# Editing a minibinder against acyl carrier protein

A methionine lies at the centre of the binding site on this acyl carrier protein from the Rhizobium/Agrobacterium group, with nonpolar residues to one side and acidic residues around much of its edge. The 69-residue minibinder faces it mainly through its second and third helices. All structures and binding changes described here are computed, not measured.

Target sequence: MVSFSVPTDTAVSEIRNRVTKIIGEQLGIADDKIVDTADFSEDLNADSLEVVQIVMEIEEEFGIEIPDAAADSLSTVGDAIRFIQLATT

Starting binder sequence: SSDVARRVRRYLEESIREAKAAGIDIHDPSFLLPVMRRARSMLKEVLGGNHREALRQAFALFRELLDAQ

The predicted pose of the binder on its target:
Amino acid sequence: MVSFSVPTDTAVSEIRNRVTKIIGEQLGIADDKIVDTADFSEDLNADSLEVVQIVMEIEEEFGIEIPDAAADSLSTVGDAIRFIQLATT
Amino acid sequence: SSDVARRVRRYLEESIREAKAAGIDIHDPSFLLPVMRRARSMLKEVLGGNHREALRQAFALFRELLDAQ
Repeated sequence: MVSFSVPTDTAVSEIRNRVTKIIGEQLGIADDKIVDTADFSEDLNADSLEVVQIVMEIEEEFGIEIPDAAADSLSTVGDAIRFIQLATT
Repeated sequence: SSDVARRVRRYLEESIREAKAAGIDIHDPSFLLPVMRRARSMLKEVLGGNHREALRQAFALFRELLDAQ
């Protein structure tokens, strides 16, 4: 039963909080709009330049590199959080 | 220094001009990501390795160029 690996609530919450701050600052929107299922373009109304800046702000915040192909696959806030979890573990 | 900022601005201007001449959409992430990463890299050396400031300045320059169009 305990053979599965579950990220700690603290680790996931820390990532989410840091991502939420980046997105909120870049887009000028309230934290309660920045939910895991939110699409950057369709739900948060980010334009292309804003999305690129968010991707690059995430790289700097977490000390990771997001390949261009992976960046194309980051449609939602949850996608970004999951990528960061995988890149930092 | 202002010399690096002028070189980065020229790089961005030339990149935009070349993309438009080639029919490339300058709002496409496939154009923006490599261009902005290069601009960040150029600024980072002058800003003492301050990655966040280099990133912010690169995007500020690009936005100025877009607004000038």

## Design 1: Arg37Tyr

Binder Arg37, in helix 2, rests on target Met56, forms salt bridges with Glu59 and Asp68, and hydrogen bonds to the Ile66 backbone. Predicted affinity after Arg37Tyr is greatly reduced from the start. Tyrosine keeps Met56 and hydrogen bonds to Glu59, but loses the salt bridges and backbone bond, which probably explains the drop.

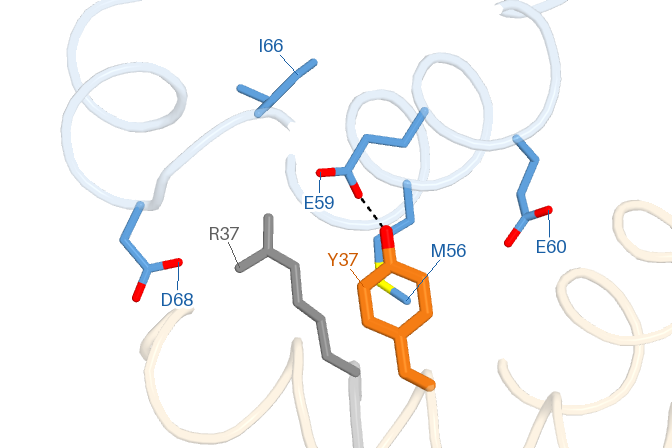
Arg37Tyr, with the old side chain gray, the new one orange, and target Met56, Glu59, Ile66 and Asp68 blue. Only one of the repeated predictions is pictured each time, with dashes for its possible hydrogen bonds; only those that persist from model to model count as bonds in the text.

## Design 2: Arg40Tyr and Phe59Asn

Binder Arg40 (helix 2) touches target Met56 and pairs with Glu59 and Glu60, while binder Phe59 (helix 3) covers target Leu49, Val52, Gln53 and Met56. With Arg40Tyr and Phe59Asn together, predicted affinity holds, and neither is kept. The tyrosine retains only Met56; the asparagine touches Leu49 and hydrogen bonds to Gln53. That bond, and a new contact between binder Met36 and target Val52, may offset the losses.

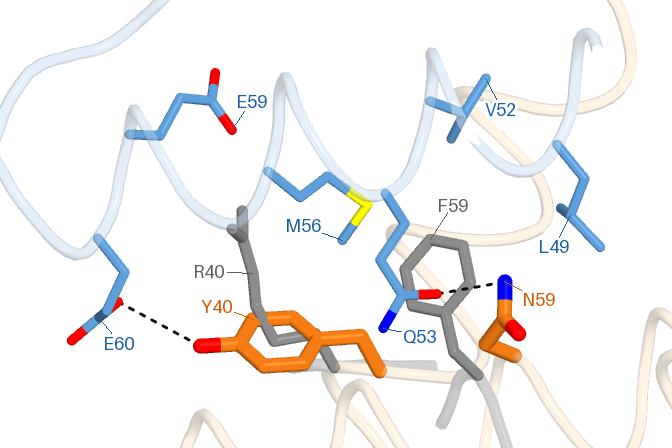
Arg40Tyr and Phe59Asn with target Leu49, Gln53, Met56, Glu59 and Glu60.

## Design 3: Arg37Lys

Binder Arg37 again starts among target Met56, Glu59, Ile66 and Asp68. The Arg37Lys variant is expected to bind more tightly than the best design so far, and is carried forward. Lysine preserves all these interactions. Elsewhere, binder Pro29 and Met36 gain contacts while Leu32 and Phe59 lose some, so the smaller charged group may let the helices settle differently.

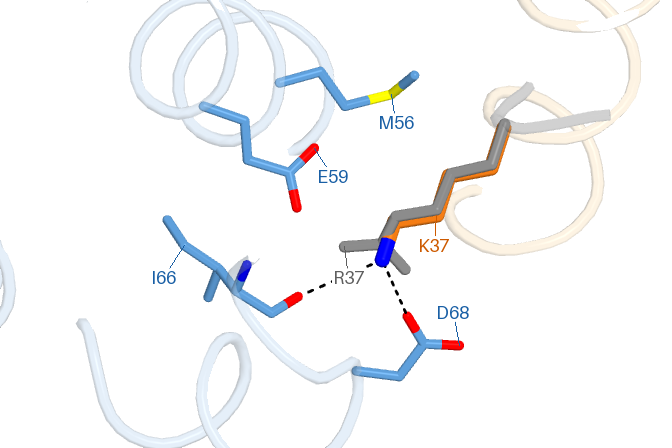
Arg37Lys with target Met56, Glu59, Ile66 and Asp68.

## Design 4: Leu33Glu

Binder Leu33, in helix 2, lies against target Val52, Met56 and Asp68. The computed verdict on Leu33Glu is a severely impaired binder. Glutamate still touches Met56 but brings negative charge near Glu59 and Asp68, and binder contacts with target Ser48 disappear. Repulsion probably compounds the loss of nonpolar packing.

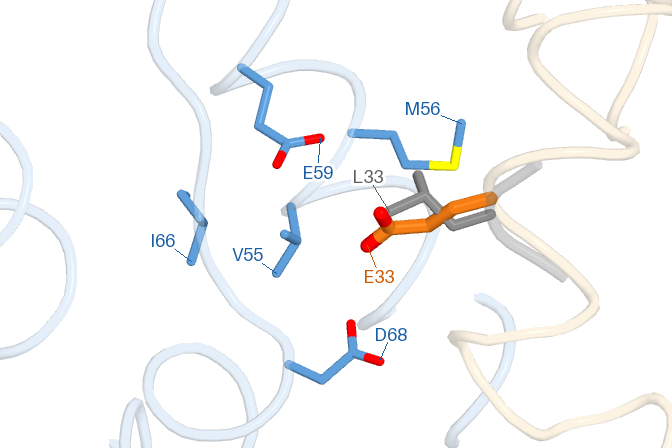
Leu33Glu, with the old binder overlaid on the new pose, beside target Met56, Glu59 and Asp68.

## Design 5: Met36Asp

Binder Met36, in helix 2, spans target Leu49, Val52 and Met56. Modelled affinity after Met36Asp is sharply reduced. Aspartate reaches only Met56, and a short, charged side chain probably suits this nonpolar patch poorly. New polar contacts elsewhere do not compensate.

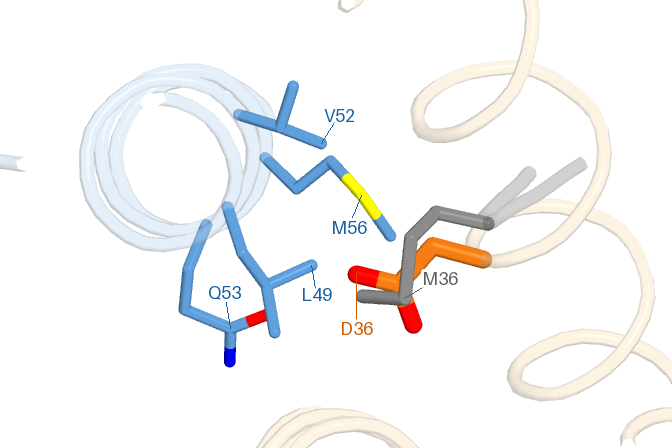
Met36Asp with target Leu49, Val52, Gln53 and Met56.

## Design 6: Leu55Arg

Binder Leu55, in helix 3, contacts target Gln53, Met56 and Glu57. When Leu55Arg is introduced, predicted affinity holds, and leucine stays. Arginine keeps those contacts and adds salt bridges to Glu57 and Glu60. The gain may be cancelled as binder Met36 leaves target Leu49 and Val52, and binder Asp28 approaches the like-charged target Asp72.

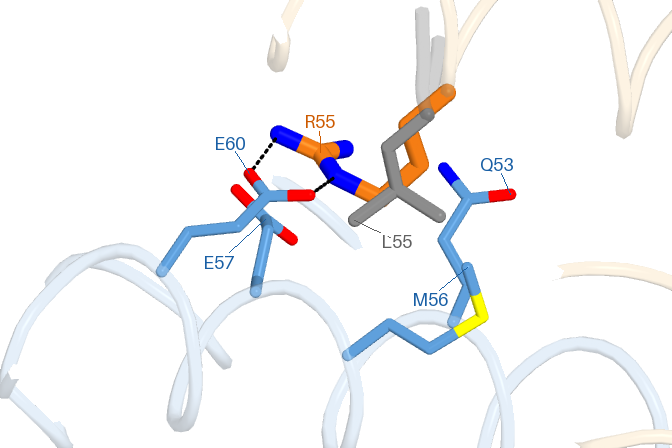
Leu55Arg with target Gln53, Met56, Glu57 and Glu60.

## Design 7: His51Arg

Binder His51, in helix 3, touches and hydrogen bonds to target Glu60. The His51Arg variant is expected to bind about as well as the best design so far, and is not kept. Arginine forms a salt bridge with the same glutamate, perhaps exchanging one polar interaction for another of similar worth.

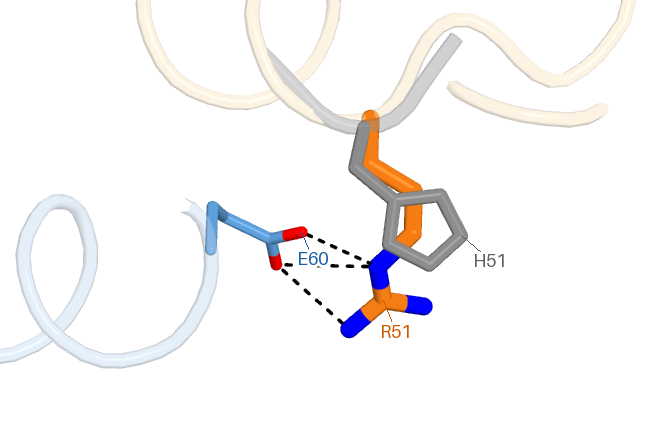
His51Arg with target Glu60.

## Design 8: Arg63Tyr

Binder Arg63, in helix 3, now forms salt bridges with target Asp47 and Glu50 and leans on Leu49. The computed verdict on Arg63Tyr is an improved binder, and the edit joins Arg37Lys. Tyrosine keeps only Leu49, whose nonpolar surface may suit a ring better. Shifts elsewhere could also contribute, including a new salt bridge from binder Lys44 to target Glu60.

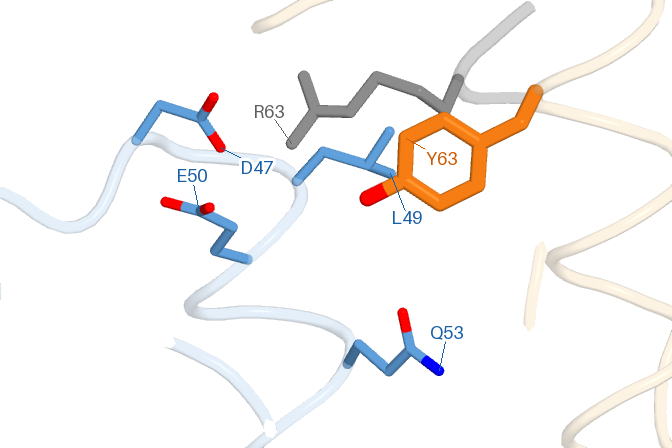
Arg63Tyr with target Asp47, Leu49, Glu50 and Gln53.

## Design 9: Lys37Tyr

Binder Lys37 touches target Met56 and engages Glu59, Asp68 and the Ile66 backbone. Predicted affinity after Lys37Tyr is greatly reduced. As in design 1, tyrosine manages only the Met56 contact and a hydrogen bond to Glu59, again suggesting that this acidic spot favors a positive charge.

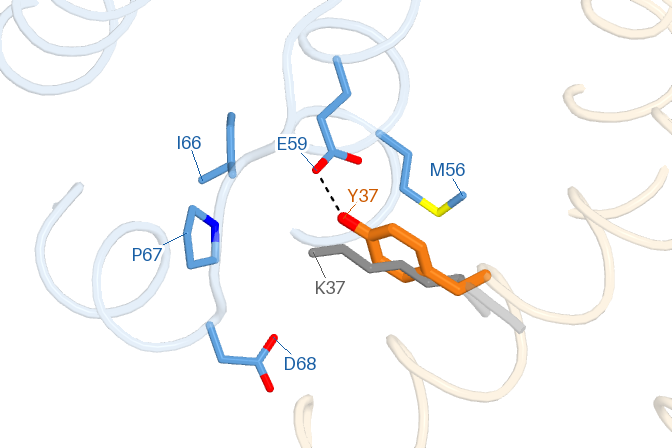
Lys37Tyr with target Met56, Glu59, Ile66 and Asp68.

## Design 10: Arg56His

Binder Arg56, in helix 3, forms a salt bridge with target Glu57. With Arg56His in the binder, modelled affinity holds, and the edit is not retained. Histidine hydrogen bonds to Glu57 instead, so a polar partner may be enough here.

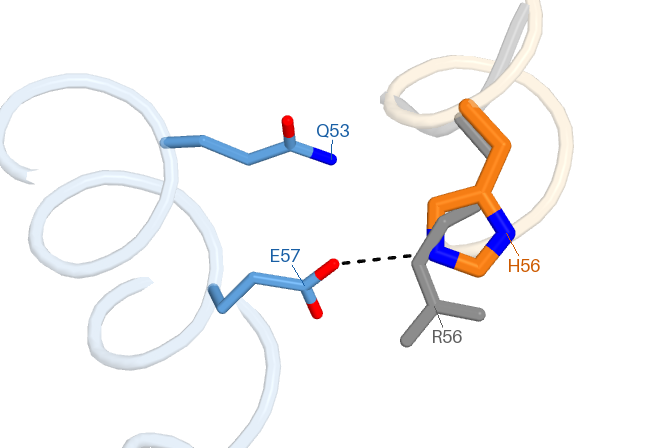
Arg56His with target Gln53 and Glu57.

## Design 11: Lys37Arg and His51Phe

Binder Lys37 contacts target Met56, Glu59, Ile66 and Asp68, while binder His51 now only grazes target Glu60. The variant with Lys37Arg and His51Phe is expected to bind far less tightly than the best design so far. Arginine reproduces the lysine's contacts, phenylalanine lies against Glu60, and binder Lys44 loses its salt bridge to that glutamate. Undoing design 3 and placing a nonpolar ring beside a carboxylate may both hurt, but their shares cannot be separated.

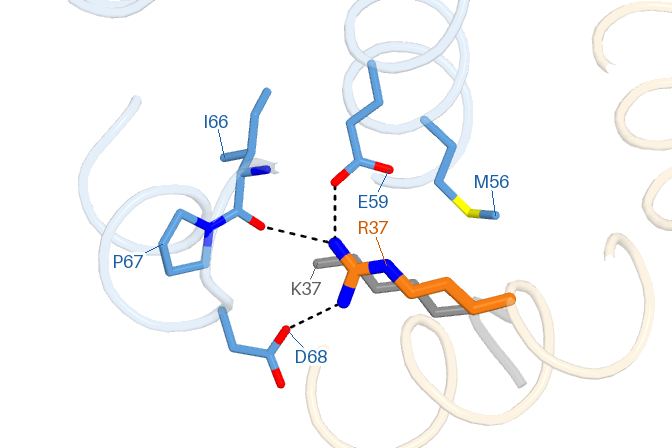
Lys37Arg with target Met56, Glu59, Ile66 and Asp68.

## Design 12: Pro29Phe and Ser30Arg

At the start of helix 2, binder Pro29 touches target Ser48, and binder Ser30 makes no consistent contact. The computed verdict on Pro29Phe with Ser30Arg is an improved binder, and both are carried forward. Phenylalanine spreads over target Val51, Val52, Ala71 and Asp72, and arginine lies against Asp72. The broader interface probably helps, although neither edit is tested alone.

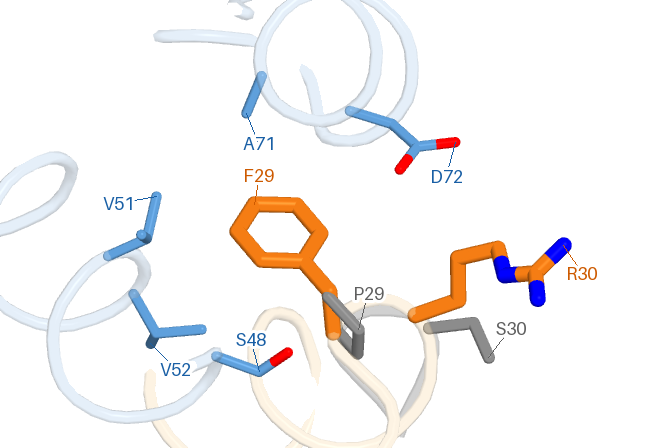
Pro29Phe and Ser30Arg with target Ser48, Val51, Val52, Ala71 and Asp72.

## Design 13: Arg38Gln

Binder Arg38, in helix 2, has no lasting contact with the target. Predicted affinity after Arg38Gln is essentially unchanged, and arginine stays. Glutamine finds no partner either, which suggests that charge here adds little despite the target's acidity.

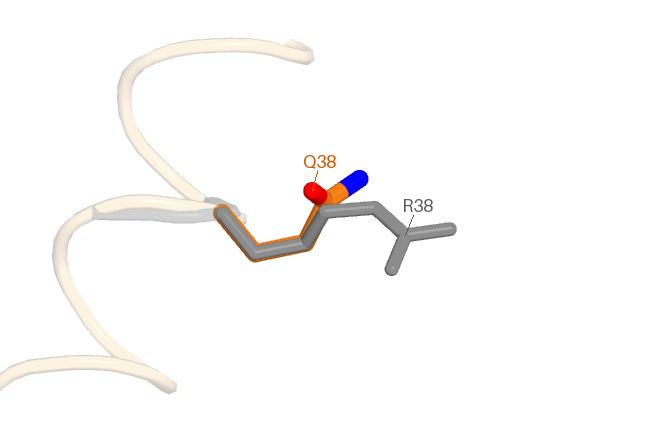
Arg38Gln, with no target residue near enough to draw.

## Design 14: Lys37Gln

Binder Lys37 still lies on target Met56, pairs with Glu59 and Asp68, and bonds to the Ile66 backbone. When Lys37Gln is introduced, predicted affinity falls. Glutamine keeps Met56 and hydrogen bonds to Glu59 and the Ile66 backbone, but cannot form salt bridges. Keeping the backbone bond may be why it costs less than tyrosine.

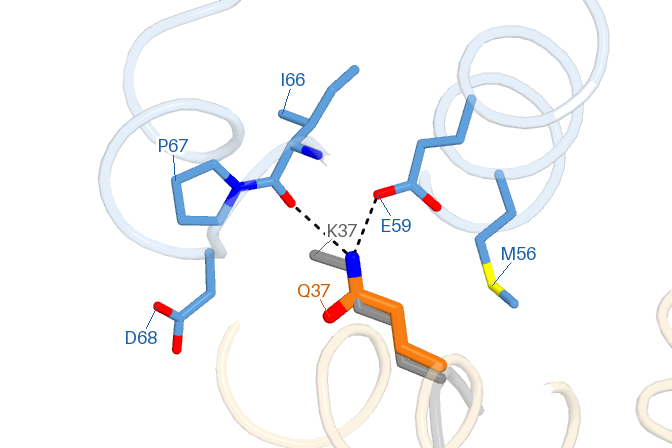
Lys37Gln with target Met56, Glu59, Ile66 and Asp68.

## Design 15: His27Asn

Binder His27, in the loop before helix 2, hydrogen bonds through its backbone to target Ser48. The His27Asn variant is expected to bind about as well as the best design so far, and is not kept. Asparagine makes the same backbone bond, so the side chain probably matters little.

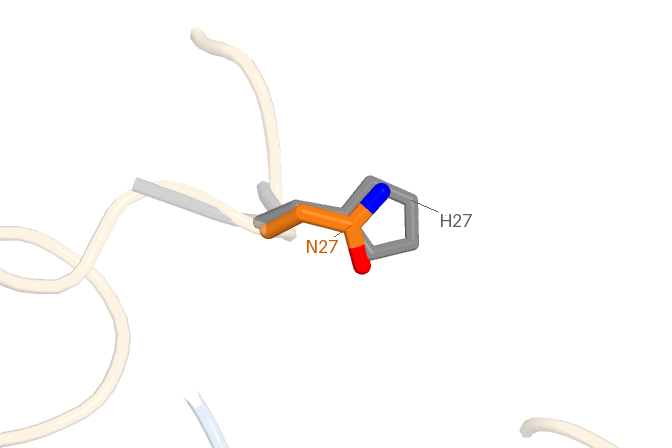
His27Asn, with no target residue close enough to show.

## Design 16: Leu33Val

Binder Leu33 sits against target Val52, Met56 and Asp68. The computed verdict on Leu33Val is a severely impaired binder. Valine keeps Val52 and Asp68 but misses Met56, while binder Arg30 and Met36 lose target Asp72 and Val52, respectively. Nonpolar character alone seems insufficient: valine is shorter than leucine, and its branching is less suited to a helix.

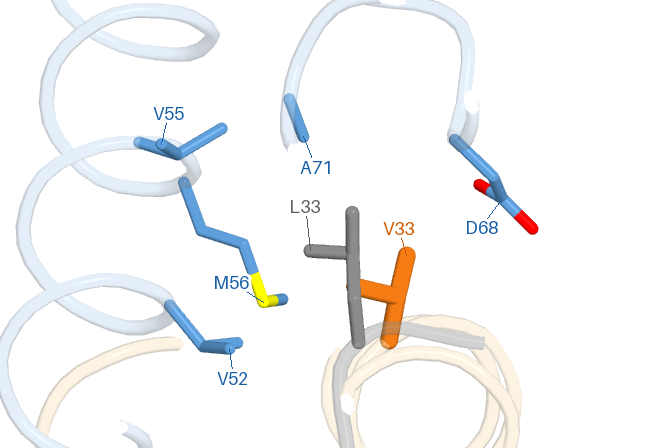
Leu33Val with target Val52, Val55, Met56 and Asp68.

## The final design and the target's preferences

Design 12 is the best overall. It carries Pro29Phe, Ser30Arg, Arg37Lys and Arg63Tyr, has a confidently modelled interface, and is predicted to bind far better than the starting binder.

Final binder sequence: SSDVARRVRRYLEESIREAKAAGIDIHDFRFLLPVMKRARSMLKEVLGGNHREALRQAFALFYELLDAQ

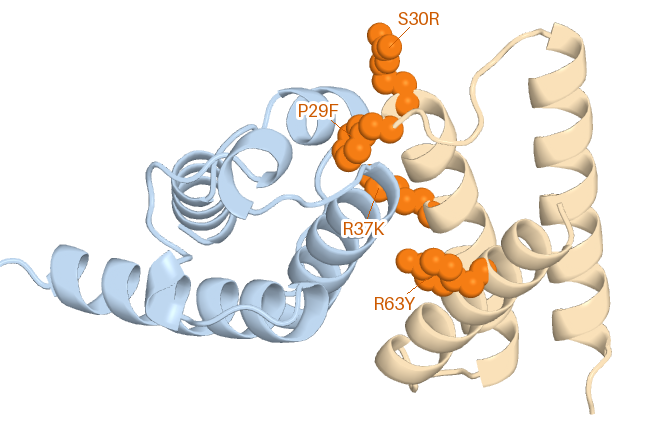
The final complex, with the target pale blue, the binder pale orange, and side chains that differ from the start as orange spheres.

The predictions favor long nonpolar side chains, binder Leu33 and Met36, over target Val52 and Met56. Beside them, binder position 37 does best as lysine, reaching target Glu59, Asp68 and the Ile66 backbone. At the edges, they favor binder Tyr63 against target Leu49, and binder Phe29 with Arg30 over the patch extending to target Asp72.

Other salt bridges appear less decisive: adding them at binder positions 51 or 55, or losing one at 56, changes predicted binding little, and binder Arg40 and Phe59 tolerate a joint replacement. The predictions argue against acidic residues at binder positions 33 and 36, a shorter side chain at 33, and an uncharged one at 37.